Client: The target is a bacterial GIY-YIG domain-containing protein. The site mixes aromatic and greasy side chains with charged ones, so a binder must cover the first kind without stranding the second.

The target sequence is MRHSYVYILINETNTVLYIGVTNNLIKRIYQHKMKLASGFTSKYNVNKLIYYEIYEDITEAIKREKQLKGGSRKKKIDLIIKSNPNFTDLYQEIASS

The starting minibinder is MSEFARRAQEFMNEILKMNFTLEQIKAMLKAMKPVGRKAERVFEEAKEEAEGDPELAREVEEAIGLFWKLMLQLVNKLMKEGKELEAEEAAQ

Computed backbone of the complex, before any changes:
Amino acid sequence: MRHSYVYILINETNTVLYIGVTNNLIKRIYQHKMKLASGFTSKYNVNKLIYYEIYEDITEAIKREKQLKGGSRKKKIDLIIKSNPNFTDLYQEIASS
Amino acid sequence: MSEFARRAQEFMNEILKMNFTLEQIKAMLKAMKPVGRKAERVFEEAKEEAEGDPELAREVEEAIGLFWKLMLQLVNKLMKEGKELEAEEAAQ
């Protein structure tokens, strides 16, 4: 059984959001973190995982991704804050088990 | 989780305790990219070879999951220490 994930990344300065969908969240987050722009603190390094949702059906995950991309930045921030008010990087949560 | 996964995590924990220079971190991140691409190919082949054998297929999926979990831990350590070391250089 393969799950699908909708996820939100943010850069270190909390100014740039990225929304994606994948069937392998751990691998995808690894790939994002392996991307380097001009240094480790560059605002172009959008690789901090601050939110994700789990779906059994890829079609539902894709619908959710489109819904989130179509929404305002404020709506996305309000959603994230409900579960992750400190914008903590969730990589350890997904990598620890 | 299997005994193998436990031992693999213990090995990674030893690596996570190591201190690397900024130059070493940059070189390691550069080398990890082609390793990750090769791993993806190897894993697809292993999944194909396990078709028709449910126990082997489950073990293969567990091994693939373990690999990416350990790699994520490693890349996060390298990025965190790289950021800290770059900040120290900029402050001098």

Consultant: All structures and binding outcomes here are computed estimates, and none has been measured. The binder's second and third helices face the target. Its L22, I25, K26 and L29 surround target F40 in a loop, its M32, W68, M71 and V75 surround target Y30 on a helix, and its L72 sits between target helices.

Client: Tell me plainly whether M79F with G82L helps or harms binding.

Consultant: It harms predicted binding badly. On helix 3, M79 rests against target L36 and F40, whereas the phenylalanine meets target K33. G82 grazes target F40, but L82 finds no steady partner. Binder L22 and I25 also lose that ring, and E86 loses its backbone hydrogen bond there. Either mutation could be responsible.

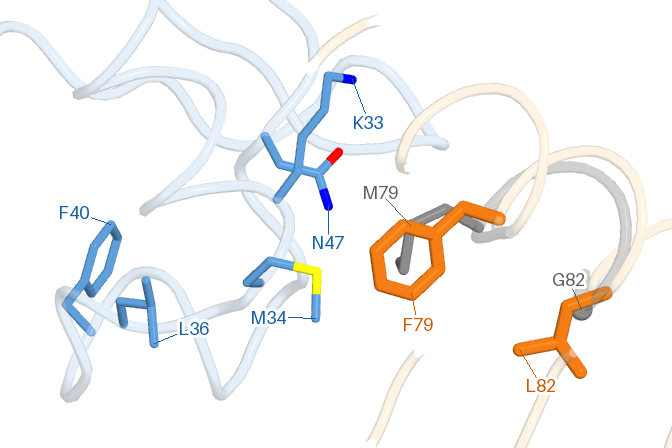
M79F and G82L are shown with old side chains in gray, new ones in orange, and target K33, L36 and F40 in blue. Each close-up shows one of several predicted models, with close polar atoms joined by dashes; the text goes by what most predictions agree on, which may be fewer bonds.

Client: I'm thinking about N76G. Is it worth it?

Consultant: Probably, yes. A large gain is predicted, and this becomes the working design. N76 on helix 3 hydrogen-bonds to target K33 and Y91, which glycine hardly reaches. Lost bonds don't explain a gain, but there may be too little room here for a side chain.

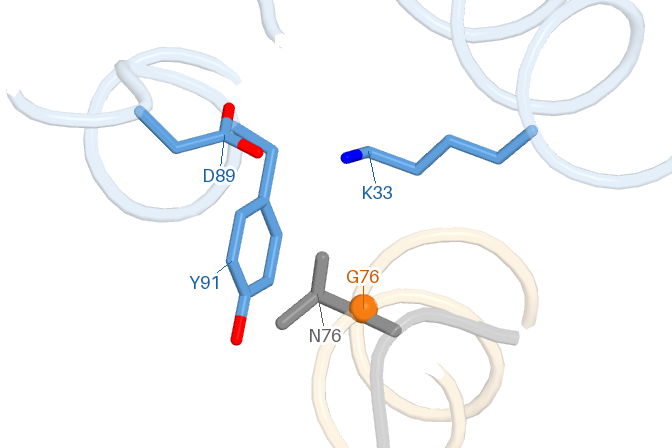
N76G is shown beside target K33, D89 and Y91.

Client: Do K33L, L72F and E86F in the binder help or hurt?

Consultant: They hurt greatly in the prediction. Beforehand, binder K33 touches target M34, L72 nestles among target I26, I29, Y30 and Y91, and E86 bonds to the backbone of target F40. The new design cannot be placed reliably, so crowding at position 72 is only a guess.

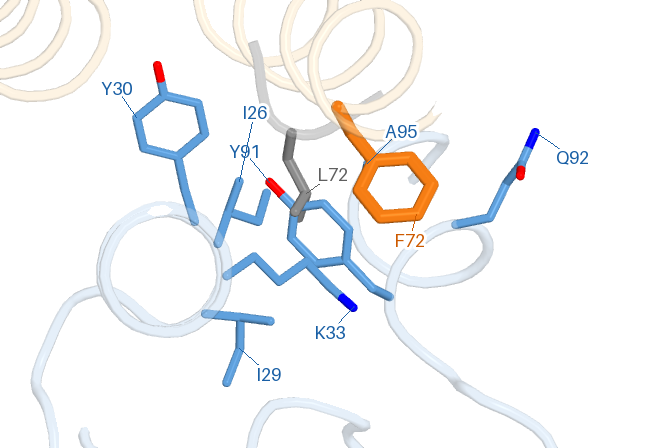
L72F is shown among target I26, I29, Y30 and Y91.

Client: Do K69R, M71E and Q73G give stronger binding than the working design has?

Consultant: No, predicted binding weakens sharply. On helix 3, K69 meets target A95 and S96, M71 covers target Y30, and Q73 bonds to the backbone of target A95. No trustworthy arrangement emerges afterward. A charge against the aromatic ring could be costly, as could a glycine that loosens the helix.

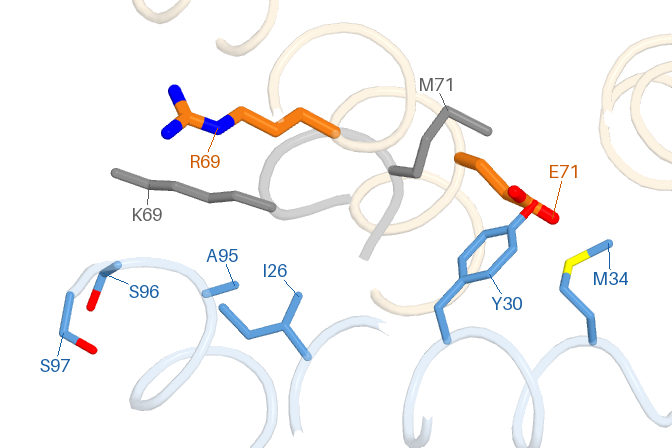
K69R and M71E are laid onto the earlier design's pose, near target Y30, A95 and S96.

Client: Do M79E and G82K make the binder stickier?

Consultant: No, it is predicted to be less sticky. Position 79 trades target L36 and F40 for a salt bridge to target K33 and a hydrogen bond to target N47, close to the like charge of target D89. K82 has no lasting contact, and binder L22, I25 and K26 lose target F40. That loss may outweigh the new polar contacts.

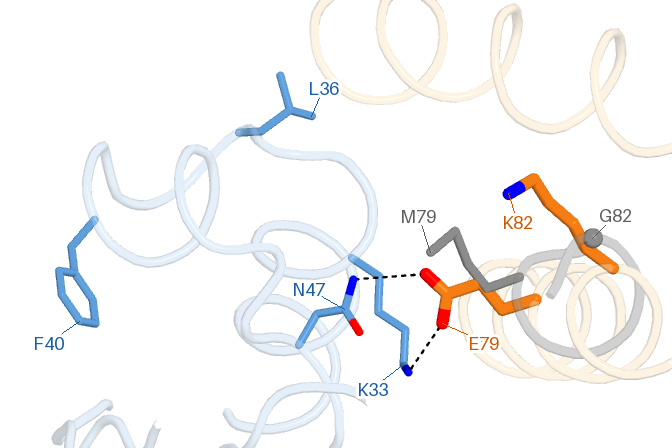
M79E and G82K are shown with target K33, L36, F40 and N47.

Client: Do E40M and E81Q help or harm, plainly put?

Consultant: Neither, really, by the prediction, so they aren't kept. On helix 2, methionine preserves E40's contact with target K27 but drops its hydrogen bond to target Q31, which seems dispensable. Position 81 has no steady partner either way.

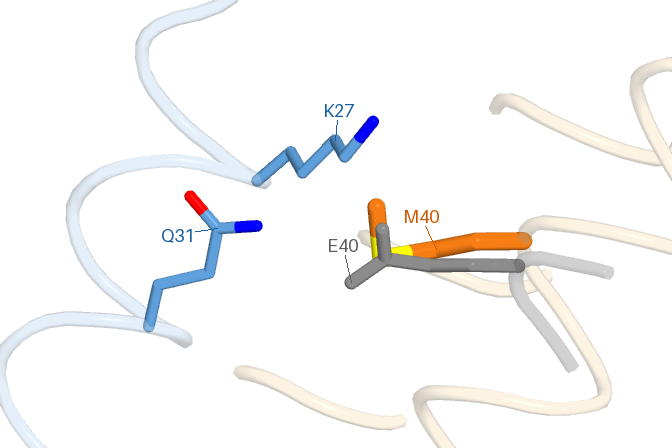
E40M is shown with target K27 and Q31.

Client: Would M71L with G76Y be worthwhile?

Consultant: Probably not; binding is predicted to fall steeply. L71 still covers target Y30, while Y76 presses against target D89 and Y91. The added contact brings no evident reward, which fits a cramped position 76, though M71L may share the blame.

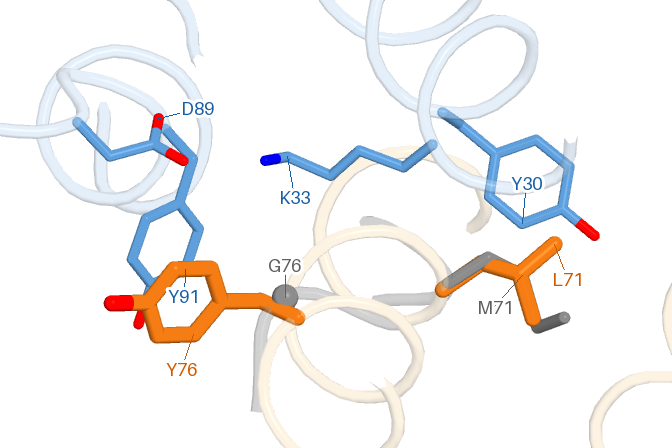
G76Y and M71L are shown with target Y30, K33, D89 and Y91.

Client: Do V75Q, G82V and E89R help or hurt?

Consultant: They hurt, with a large predicted drop. V75 on helix 3 lies against target Y30, K33 and M34. Glutamine bonds to the backbone of target Y30 but loses target M34, putting a polar group in a greasy spot. Neither V82 nor R89 engages steadily, and binder L22 and I25 again leave target F40.

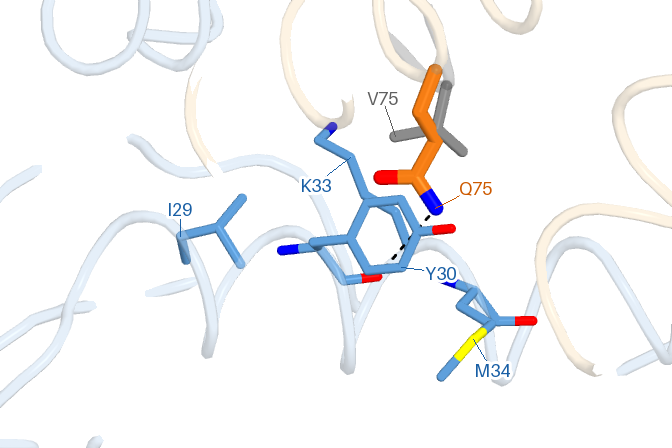
V75Q is shown with target Y30, K33 and M34.

Client: Does L72I with E86W strengthen binding?

Consultant: No, computed binding is much weaker. Isoleucine branches nearer the backbone than leucine and no longer reaches target Y91 or I94. W86 still touches target F40 but loses the glutamate's backbone hydrogen bond. Either loss could matter.

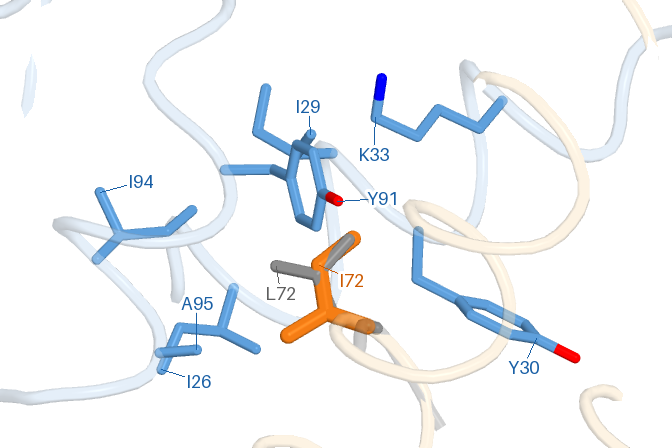
L72I is shown among target I26, I29, Y30, Y91 and I94.

Client: Does E86L alone make it stickier?

Consultant: No, less sticky in the model. Late in helix 3, E86 lies along target G39 and F40 and bonds to the loop's backbone. Leucine touches target F40 and T41 but cannot make that bond, and binder L22 and I25 lose target F40. The glutamate probably helps hold the loop in position.

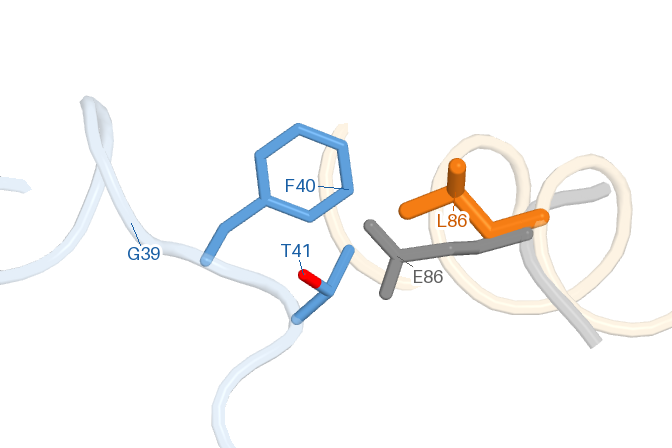
E86L is shown with target G39, F40 and T41.

Client: Tell me whether G76L helps or harms.

Consultant: It harms predicted binding severely. Glycine just brushes target K33 and Y91, and with leucine the complex has no dependable placement. Since asparagine also does worse than glycine, I infer that this spot tolerates little bulk.

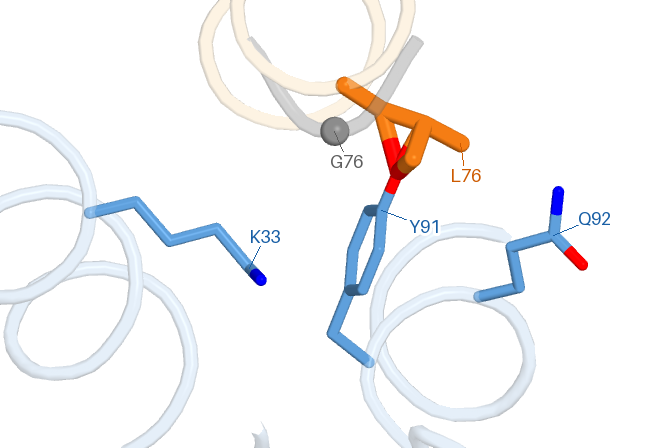
G76L is shown beside target K33, Y91 and Q92.

Client: Are K69Q, K77E and K83A worth making?

Consultant: Not for binding; no real change is expected, and the working design stays. Q69 bonds to the backbone of target A95, and E77's backbone bonds to target Y91, which K77 only skims. A83 gives up the salt bridge to target E12. These helix 3 changes may offset one another, or each may matter little.

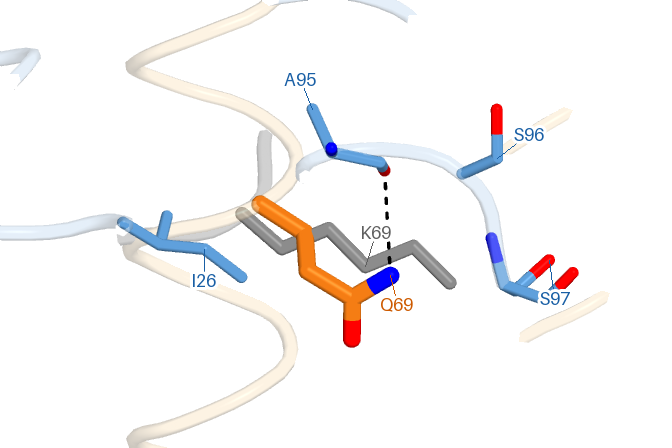
K69Q is shown with target A95, S96 and S97.

Client: Does E86M help or hurt?

Consultant: It hurts predicted binding. Methionine touches target T41 in place of target G39 and F40, and the backbone hydrogen bond goes. Even a flexible hydrophobic side chain seems a poor substitute for the glutamate.

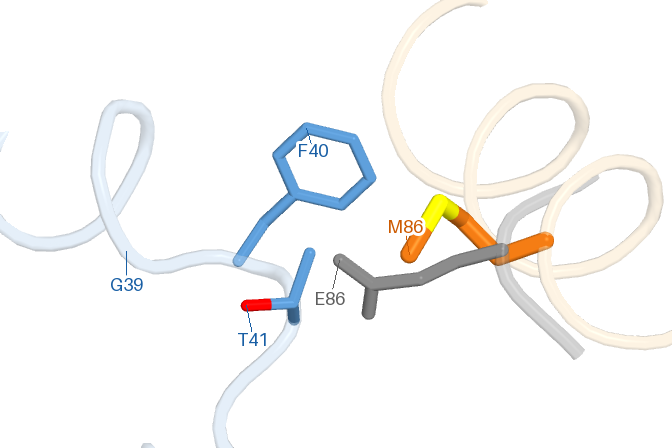
E86M is shown with target G39, F40 and T41.

Client: Do G36T and Q73L bring stronger binding?

Consultant: Yes, stronger binding is predicted, and both join the working design. On helix 2, G36 scarcely reaches target Y30, whereas threonine rests against it and hydrogen-bonds to it, suiting a residue that is both aromatic and polar. L73 exchanges a backbone bond to target A95 for contact with target Q92 and A95. This design doesn't separate their contributions.

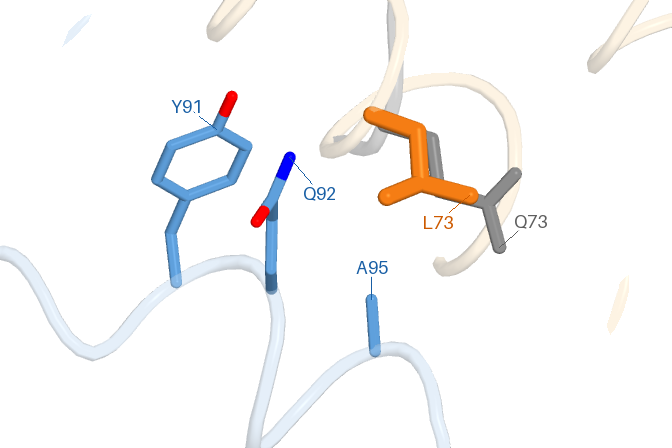
Q73L is shown with target Y91, Q92 and A95.

Client: Does E48R make the binder stickier?

Consultant: No, about equally sticky as modelled, so it is left out here. This helix 2 position makes no steady target contact with either charge.

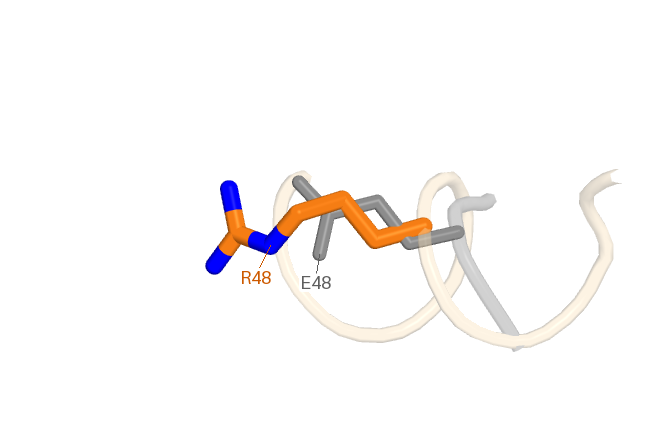
E48R is shown with no target residue near enough to draw.

Client: Do I25W, M71D and L72Y help or harm?

Consultant: They harm computed binding greatly. I25 normally touches target F40, M71 covers target Y30, and L72 fills the space between target helices. The new contacts can't be modelled with confidence. Oversized rings and a buried charge are both plausible causes.

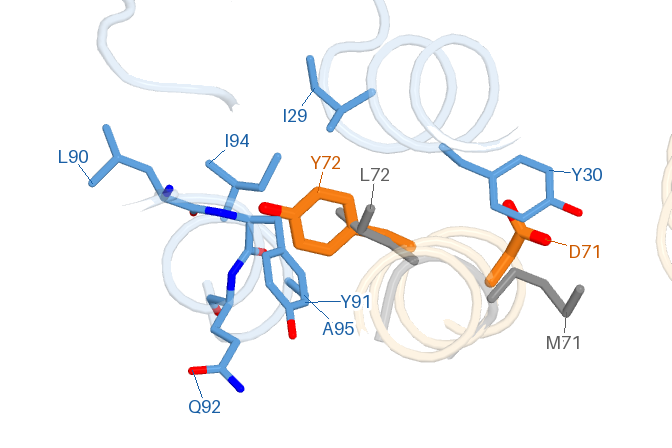
L72Y and M71D are laid onto the earlier design's pose, near target I29, Y30, Y91 and I94.

Client: I'm considering T36S. Worth it?

Consultant: Not for binding; it is expected to stay about level, so T36 remains. Serine keeps both the contact and the hydrogen bond with target Y30, suggesting that threonine's methyl group adds little.

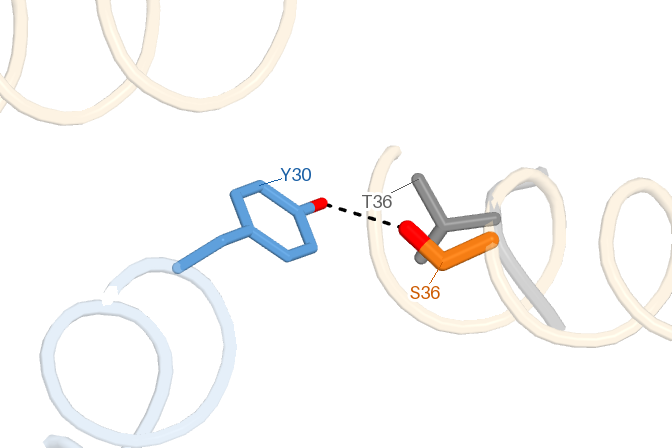
T36S is shown beside target Y30.

Client: Do L29W, L73I and L78I help or hurt?

Consultant: They hurt, by a wide predicted margin. L29 lies against target F40, L78 skims it, and L73 meets target Q92 and A95. No reliable complex results. Tryptophan may be too large, and isoleucine favors helices less than leucine does, but the contacts can't settle it.

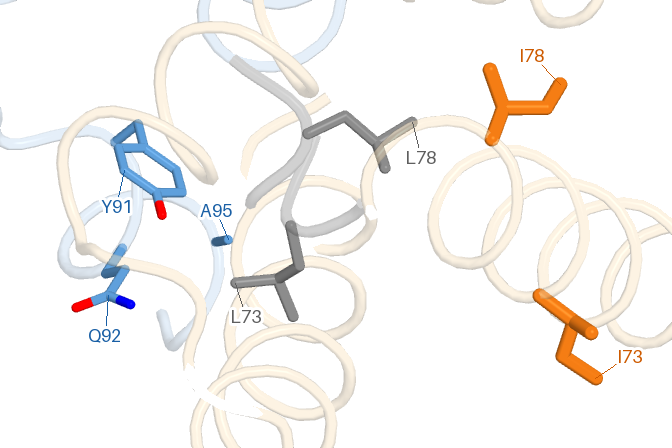
L73I and L78I are laid onto the earlier design's pose, near target Y91, Q92 and A95.

Client: Do E48R, L73Q and M79D give stronger binding than the working design has?

Consultant: Yes, predicted binding is stronger, and all three are kept. D79 leaves target L36 and F40 for a salt bridge with target K33 and a hydrogen bond to target N47, despite nearby target D89. Binder K83 gains target F40 and N47, though it approaches the like charge of target K33. Q73 regains its backbone bond to target A95.

R48 has no steady contact and is neutral alone, so the gain probably comes from position 73, 79 or both. E79 makes the same contacts as D79 in a losing design, but that design also carries G82K and loses much of its hold on target F40.

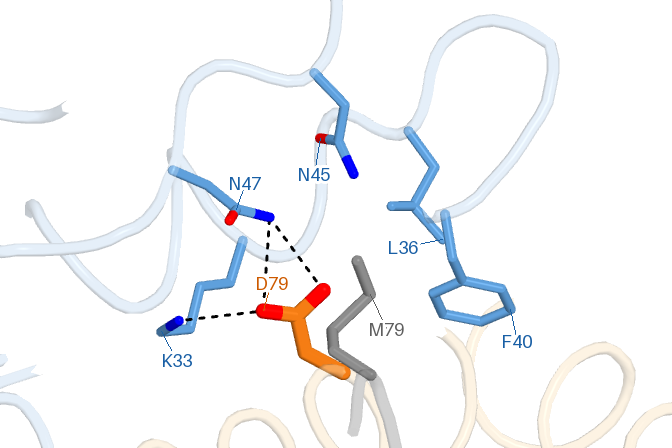
M79D is shown with target K33, L36, F40 and N47.

Client: Which design comes out best overall?

Consultant: That one, with far better predicted binding than the start and a confidently modelled interface. It carries G36T, E48R, N76G and M79D, with position 73 back at glutamine.

Its sequence is MSEFARRAQEFMNEILKMNFTLEQIKAMLKAMKPVTRKAERVFEEAKREAEGDPELAREVEEAIGLFWKLMLQLVGKLDKEGKELEAEEAAQ

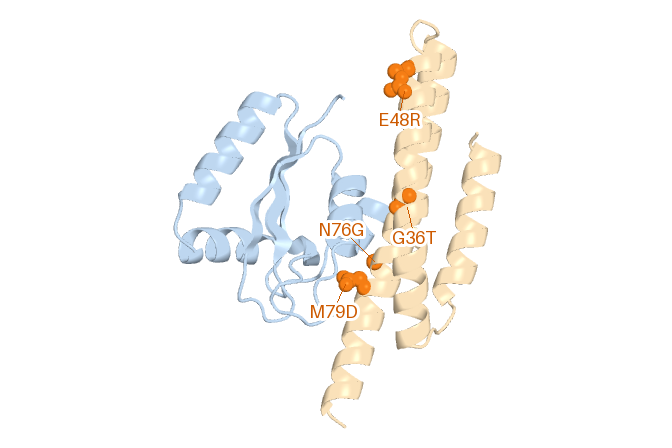
The whole final complex is shown with the target pale blue, the binder pale orange, and side chains that differ from the start as orange spheres.

Client: So what does this target want from a binder?

Consultant: The predictions favor closely fitted hydrophobic contacts: binder L22, I25, K26 and L29 around target F40, binder M32, W68, M71 and V75 around target Y30, and leucine at 72 between the target helices. Single mutations give the clearest support to glycine at 76 and a hydrogen-bonding glutamate at 86. Threonine or serine at 36 and aspartate at 79 also fit, although their gains come alongside other mutations. Binder positions 40, 48, 77 and 81 appear more forgiving.

The predictions argue against bulk at 76 and hydrophobic replacements at 86. Less certainly, since those mutations come in groups, they disfavor aromatics or isoleucine at 72, acids at 71, glutamine at 75, tryptophan at 25 or 29, and replacing glycine at 82.